Substitutions in a minibinder against a DUF1292 protein

The target is a DUF1292 domain-containing protein from Paenibacillaceae.

Target sequence: MNATILNAKMEHHADSGYVGQVQFTLESHKSTYEITFFSKKGRDWDYSLSFTKESGSEEELLAADALIEEDDELFDQLLDAVEAHMNK

Starting binder: RFEYELEYFRRGGYNVLIIRLRFEDEEGEEREREERIYFRNVSLENRIELAAYNMRRFENYIPRYEGEVYSGDRPYPISEDLYEEILRIIRR

Co-folded model of the target and the binder:
Amino acid sequence: MNATILNAKMEHHADSGYVGQVQFTLESHKSTYEITFFSKKGRDWDYSLSFTKESGSEEELLAADALIEEDDELFDQLLDAVEAHMNK
Amino acid sequence: RFEYELEYFRRGGYNVLIIRLRFEDEEGEEREREERIYFRNVSLENRIELAAYNMRRFENYIPRYEGEVYSGDRPYPISEDLYEEILRIIRR
């Protein structure tokens, strides 16, 4: 499944690591999501998932998270958007 | 004027942080914002980093105040009280 990327950004801080955020939508979902990625060294990424504006459907968000965990193409798409903004 | 409430709980494989903000807009009307941040399989340290970074969305609604809060070498534009409360509730 592919997401529609609305915005992506990345920051690097020497003591805290890499932080990236992607705002996106999924086909058939009504909510707009934001995924925040964090990696200390830029190799292993953790993330959090949230709504970008008002709270949407929790059921949809949990389904979106399940897809991100199961669909490597979706996860890679979102992470690639962040990594494209990394310095060098 | 600015108020906040925090809720933090575990549900199945998730940790969920809920941040509610109540404030008065420029016209004196009470407004409310609610953020829900979902974590799965994230270490305590990384949950703190992710939560703090997500607070950037409230930058325009969180009054600038005495002192800055730091995550490593990066200042966060949130109140020291709010940051400490987030730390306290996540560490539970």

Every structure and outcome here is a computed estimate, and none has been measured.

The binder's Arg40 forms a salt bridge with target Asp65, and its Leu50 rests on target Thr36, Phe38, Tyr47 and Ser48. What does changing arginine 40 to histidine and leucine 50 to valine do to affinity?

It lowers predicted affinity, so the starting binder remains the baseline. His40 gains a backbone hydrogen bond to target Tyr47 but loses the bridge, while the shorter Val50 reaches only Thr36. Either loss could be responsible.

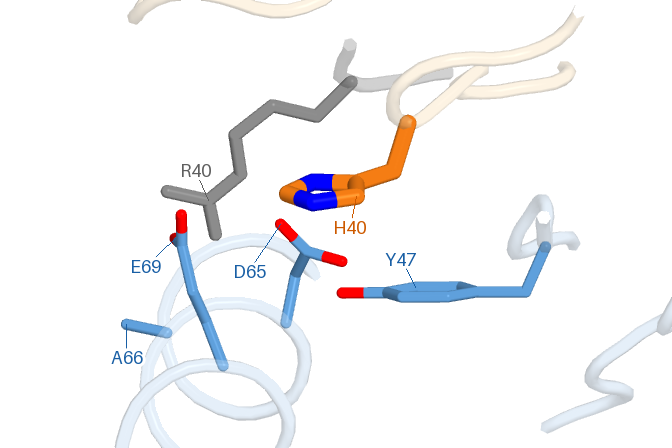
Arginine 40 to histidine, with the old side chain gray, the new one orange, and target Tyr47, Asp65 and Glu69 blue. Dashes in these pictures mark polar contacts in a single prediction; a bond that most other predictions lack is treated as absent in the text.

Binder Ile37 grazes target residues 48 to 50, while binder Asn46 touches target Phe38 and hydrogen-bonds to Asp46. Would isoleucine 37 to lysine with asparagine 46 to tyrosine give a firmer hold?

No, the predicted hold is far weaker, and no reliable bound arrangement emerges. Tyrosine may be too bulky for this polar contact, though the lysine could also be responsible.

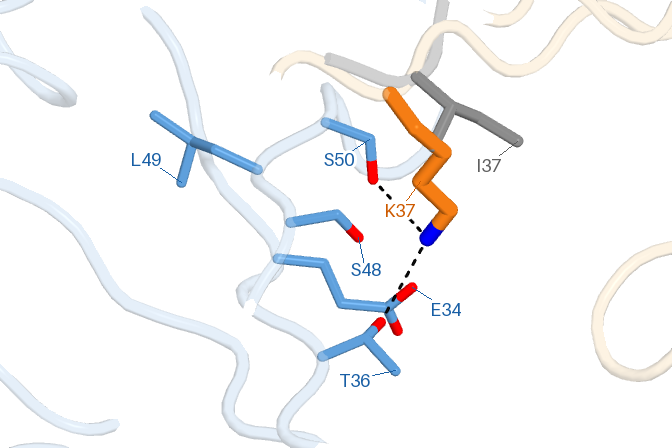
Isoleucine 37 to lysine, near target Ser48, Leu49 and Ser50.

Binder Phe39 lies against target Ser48, Asn46 meets target Phe38 and Asp46, and Arg74 has no lasting contact. Imagine changing phenylalanine 39 to leucine, asparagine 46 to tryptophan and arginine 74 to leucine. How would affinity compare?

It is predicted to fall far below the baseline, with the binder's placement uncertain. A large ring at position 46 is again a suspect, but is not tested alone.

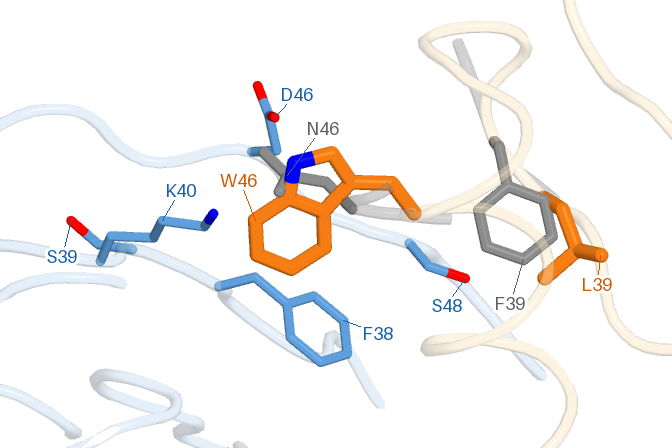
Asparagine 46 to tryptophan and phenylalanine 39 to leucine, near target Phe38, Asp46 and Ser48.

Arg36, on the binder's third strand, only brushes target residues 49 to 51 and Ser55. For arginine 36 to glutamate, in which direction does binding move, if any?

Downward, in the prediction, and the complex cannot be modelled reliably. Those faint contacts explain little, but the acidic target may repel the reversed charge.

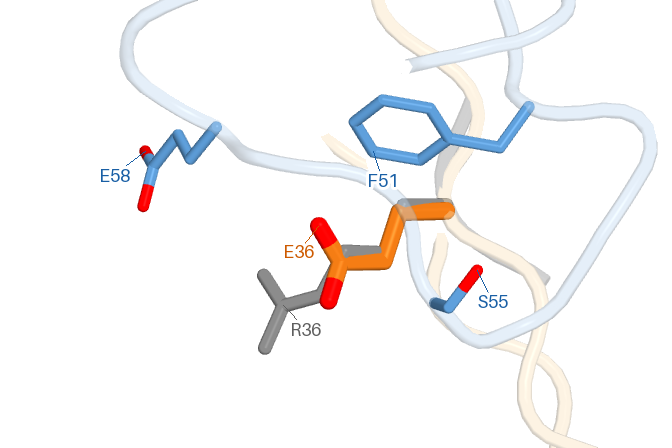
Arginine 36 to glutamate, near target Phe51, Ser55 and Glu58.

Asn54, in the binder's first helix, hydrogen-bonds to target Thr36 and Ser48. Does the asparagine 54 to tyrosine design gain or lose affinity?

Neither: predicted affinity is about the same, and the baseline stays. Tyrosine keeps both bonds and adds one to target Ser50, perhaps offset by binder Leu50 losing contact with Ser48.

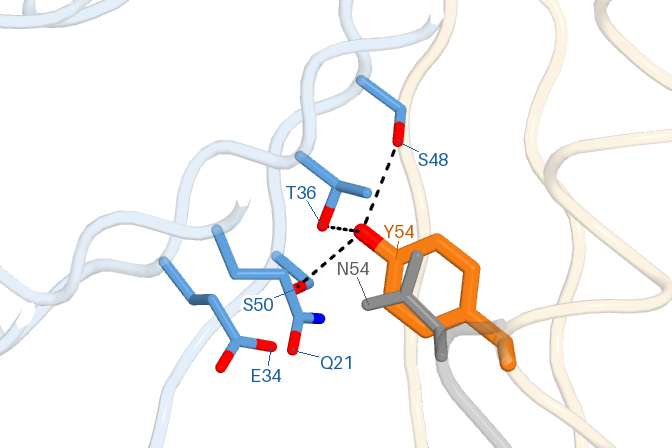
Asparagine 54 to tyrosine, near target Thr36, Ser48 and Ser50.

Binder Arg40 and Arg57 form salt bridges with target Asp65 and Glu34, respectively. If you tried arginine 40 to lysine and arginine 57 to leucine, what would you anticipate?

Essentially no change is predicted, and neither is kept. Lys40 pairs with target Glu69 instead, while Leu57 has no regular partner, suggesting that the Glu34 bridge is dispensable.

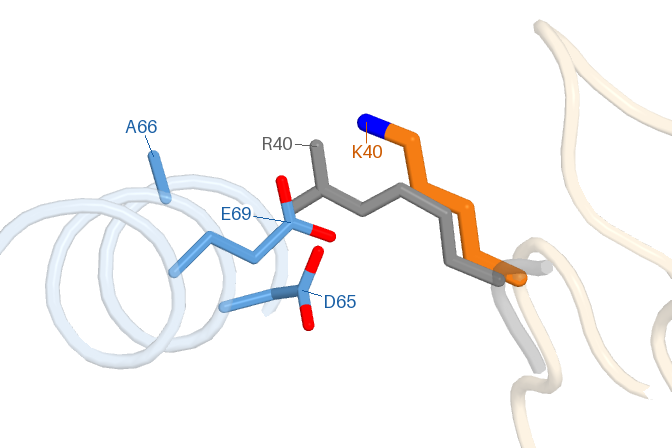
Arginine 40 to lysine, near target Asp65 and Glu69.

Binder Tyr38 hydrogen-bonds to target Glu58 and leans on Leu61 and Leu62, while binder Tyr53 hydrogen-bonds to target Glu11. What do tyrosine 38 to methionine and tyrosine 53 to phenylalanine do to affinity?

They leave it about unchanged in the prediction and are not adopted. Both hydroxyl bonds disappear, but Phe53 retains the ring's packing, and Met38 keeps Leu61 and a backbone bond to target Leu49. Binder Tyr14 switches from target Asp65 to Glu58, possibly compensating.

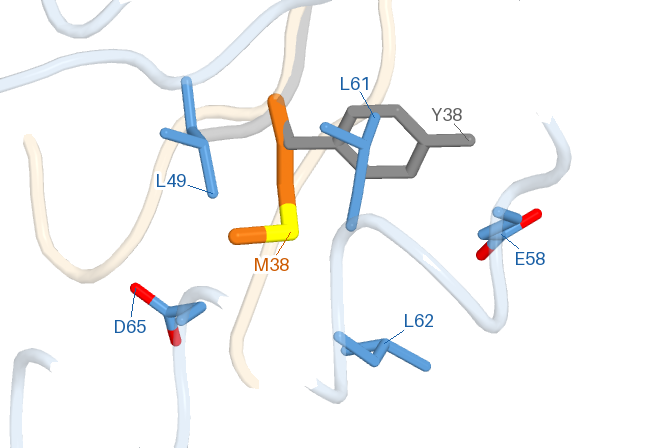
Tyrosine 38 to methionine, near target Leu49, Glu58 and Leu61.

Binder Ser43, in a loop, skims target Asp46, and binder Glu49 sits against target Phe38. With serine 43 to proline and glutamate 49 to alanine, would the binder hold more firmly?

Yes, a firmer hold is predicted, and this becomes the baseline. Both contacts persist, while binder Tyr53 shifts from target Gln21 toward His13 and Ser16. Alanine may suit the aromatic neighbor better than a charge does, or proline may stiffen the loop.

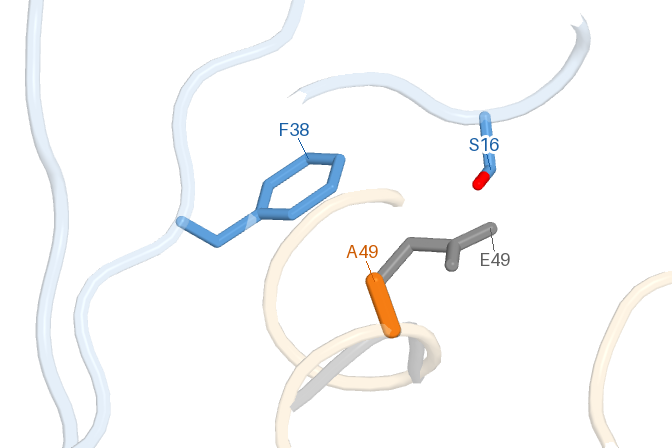
Glutamate 49 to alanine, near target Ser16 and Phe38.

Binder Arg57 now bonds to target Glu34 and Ser50, while Arg1 and Ile18 have no consistent target contact. Picture a design with arginine 1 to asparagine, isoleucine 18 to valine and arginine 57 to phenylalanine. How does its affinity compare?

Predicted affinity is higher, and all three substitutions join the baseline. None of the new residues touches the target steadily in this model, so the contacts leave the gain unexplained.

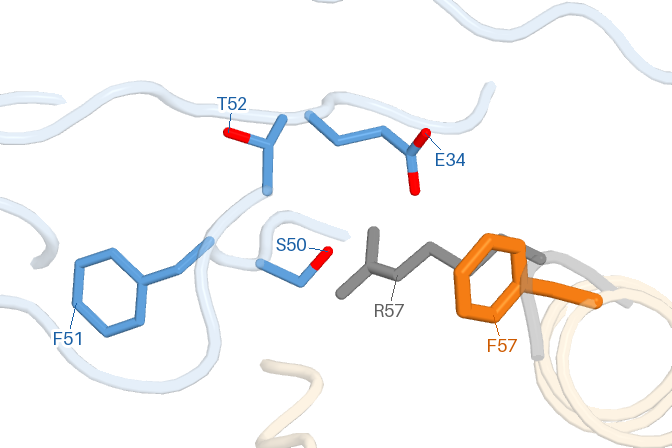
Arginine 57 to phenylalanine, near target Glu34 and Ser50.

Binder Ile37 lightly touches target residues 48 to 50, and binder Tyr70 grazes target Asp15. For isoleucine 37 to leucine with tyrosine 70 to arginine, which way does binding go, if either?

Predicted binding deteriorates, and the baseline stands. Leu37 slips away from Ser48, and Arg70 finds no stable partner. Such marginal contacts offer no clear explanation.

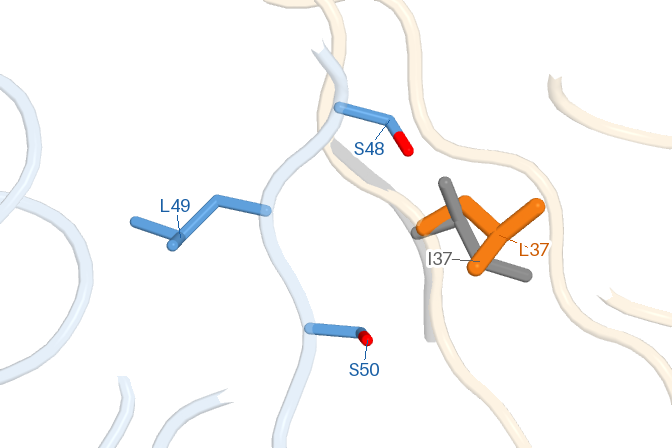
Isoleucine 37 to leucine, near target Ser48, Leu49 and Ser50.

Binder Tyr38 pairs its backbone with target Leu49 and sets its ring against Glu58, Leu61 and Leu62. Does tyrosine 38 to lysine gain or lose affinity?

It loses a great deal of predicted affinity, leaving no trustworthy placement. Since the methionine design fares as well as its baseline, the likely problem is a charge beside the two leucines, more than the missing ring.

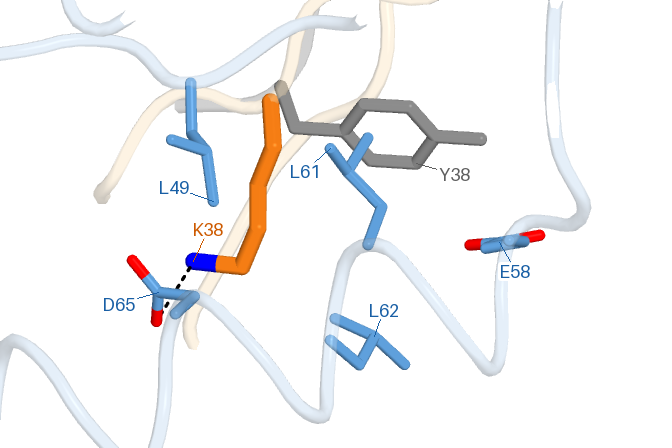
Tyrosine 38 to lysine, near target Glu58, Leu61 and Leu62.

Binder Val42 and Asn46 both touch target Asp46, the asparagine also through a hydrogen bond. What would you expect from valine 42 to arginine with asparagine 46 to lysine?

A steep decline is predicted, with no dependable complex. Although positive charges look complementary to aspartate, these long side chains may crowd a site that fits short ones.

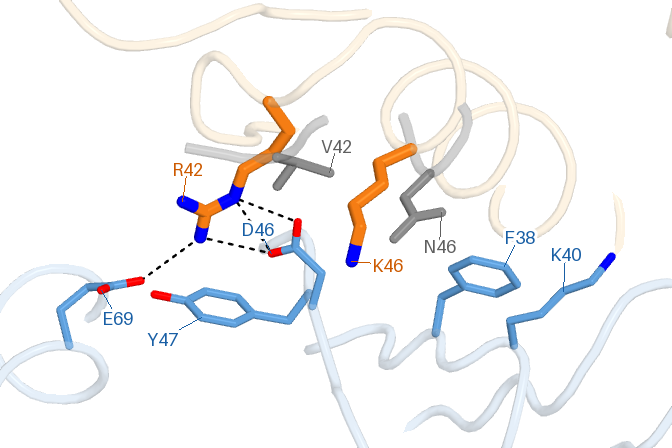
Valine 42 to arginine and asparagine 46 to lysine, near target Phe38, Lys40 and Asp46.

Binder Arg11 and Arg56 make salt bridges to target Glu58 and Glu11, respectively. What happens to affinity with arginine 11 to aspartate and arginine 56 to phenylalanine?

Computed affinity hardly moves, so both arginines stay. Asp11 faces the like-charged Glu58, while Phe56 settles against target His13. The bridges may matter little, or the new packing may offset their loss.

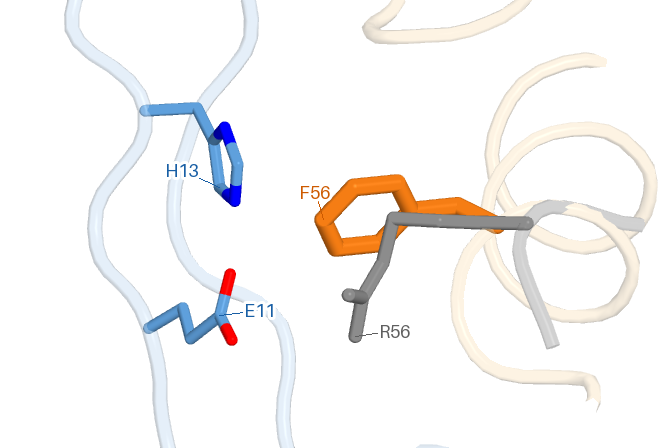
Arginine 56 to phenylalanine, near target Glu11 and His13.

Glu59, in the binder's first helix, makes no sustained target contact. Would glutamate 59 to leucine tighten the hold?

Yes, the modelled hold is firmer, and this design becomes the baseline. Leu59 also stays off the target, but binder Leu50 gains contact with target Phe37. The benefit is probably indirect, perhaps through a steadier helix.

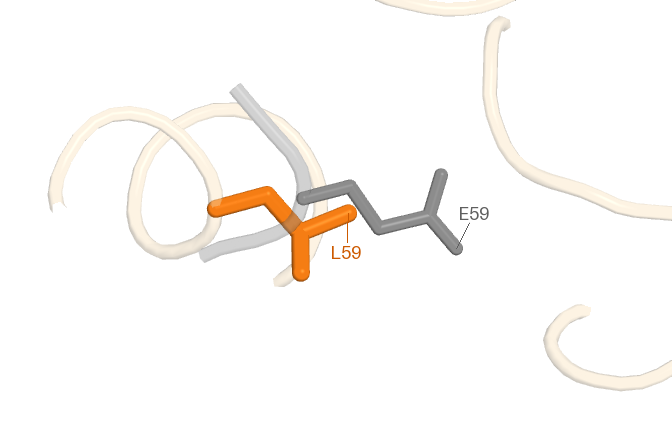
Glutamate 59 to leucine, with no target residue near enough to draw.

Binder Glu32 brushes target Glu54, Tyr70 now hydrogen-bonds to target His13, and Tyr76 rests on target Ser16. Imagine glutamate 32 to glutamine, tyrosine 70 to phenylalanine and tyrosine 76 to tryptophan together. How would affinity compare?

It is predicted to be comparable, and none is carried forward. Phe70 still lies against His13 without the hydrogen bond, while the other two disengage, suggesting that the lost contacts are peripheral.

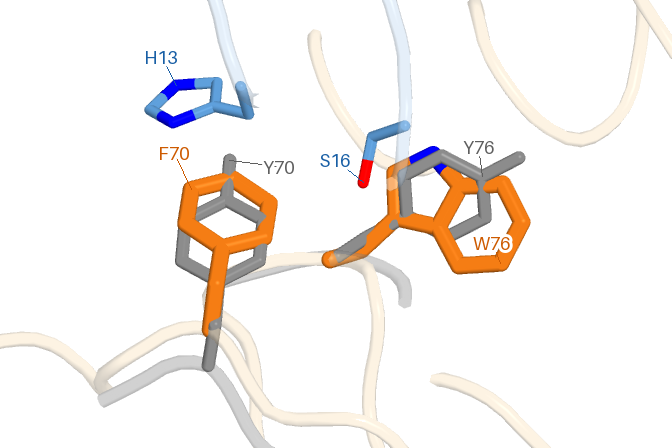
Tyrosine 70 to phenylalanine and tyrosine 76 to tryptophan, near target His13 and Ser16.

Binder Glu32 makes only glancing contact with target Glu54. For glutamate 32 to lysine, what is the direction of any change?

No clear shift in binding is predicted, and glutamate stays. Lys32 forms no lasting contact, so an opposite charge here apparently adds little.

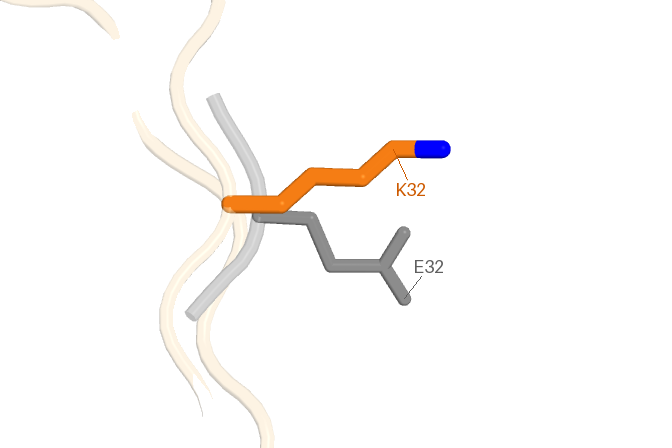
Glutamate 32 to lysine, with no target residue close enough to show.

The best design combines serine 43 to proline, glutamate 49 to alanine, arginine 1 to asparagine, isoleucine 18 to valine, arginine 57 to phenylalanine and glutamate 59 to leucine. It is predicted to bind far better than the start, with a confidently modelled interface.

Final binder: NFEYELEYFRRGGYNVLVIRLRFEDEEGEEREREERIYFRNVPLENRIALAAYNMRFFLNYIPRYEGEVYSGDRPYPISEDLYEEILRIIRR

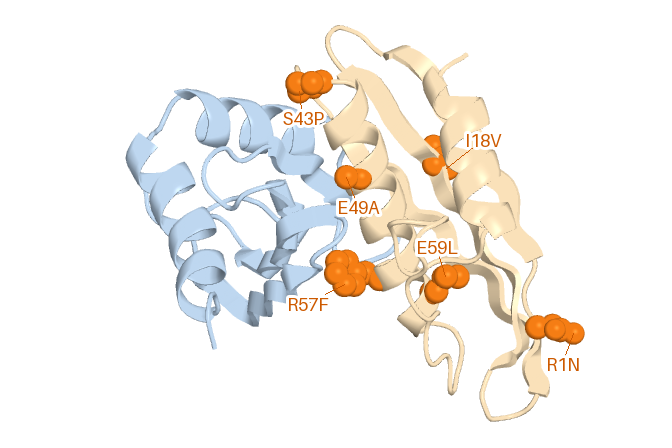
The whole final complex, with the target pale blue, the binder pale orange and the substituted side chains as orange spheres.

The predictions favor a binder strand that pairs with target Leu49 and offers the nearby target leucines a largely nonpolar side chain at position 38, either tyrosine or methionine. Beside it, arginine or lysine at 40 suits target Asp65 or Glu69.

Along the binder's helix, they favor compact, polar Asn46 against target Asp46, small Ala49 and hydrophobic Leu50 over target Phe38, a hydrogen-bonding residue at 54, and aromatic rings at 53 and 57. In the final model, Phe57 does reach the target, at Lys9, Glu11, Val19 and Gln21. Most of these preferences are inferred from combined substitutions.

The predictions argue against lysine at binder position 38 and glutamate at 36. Less directly, they discourage long or bulky residues at 46, and histidine at 40 combined with valine at 50.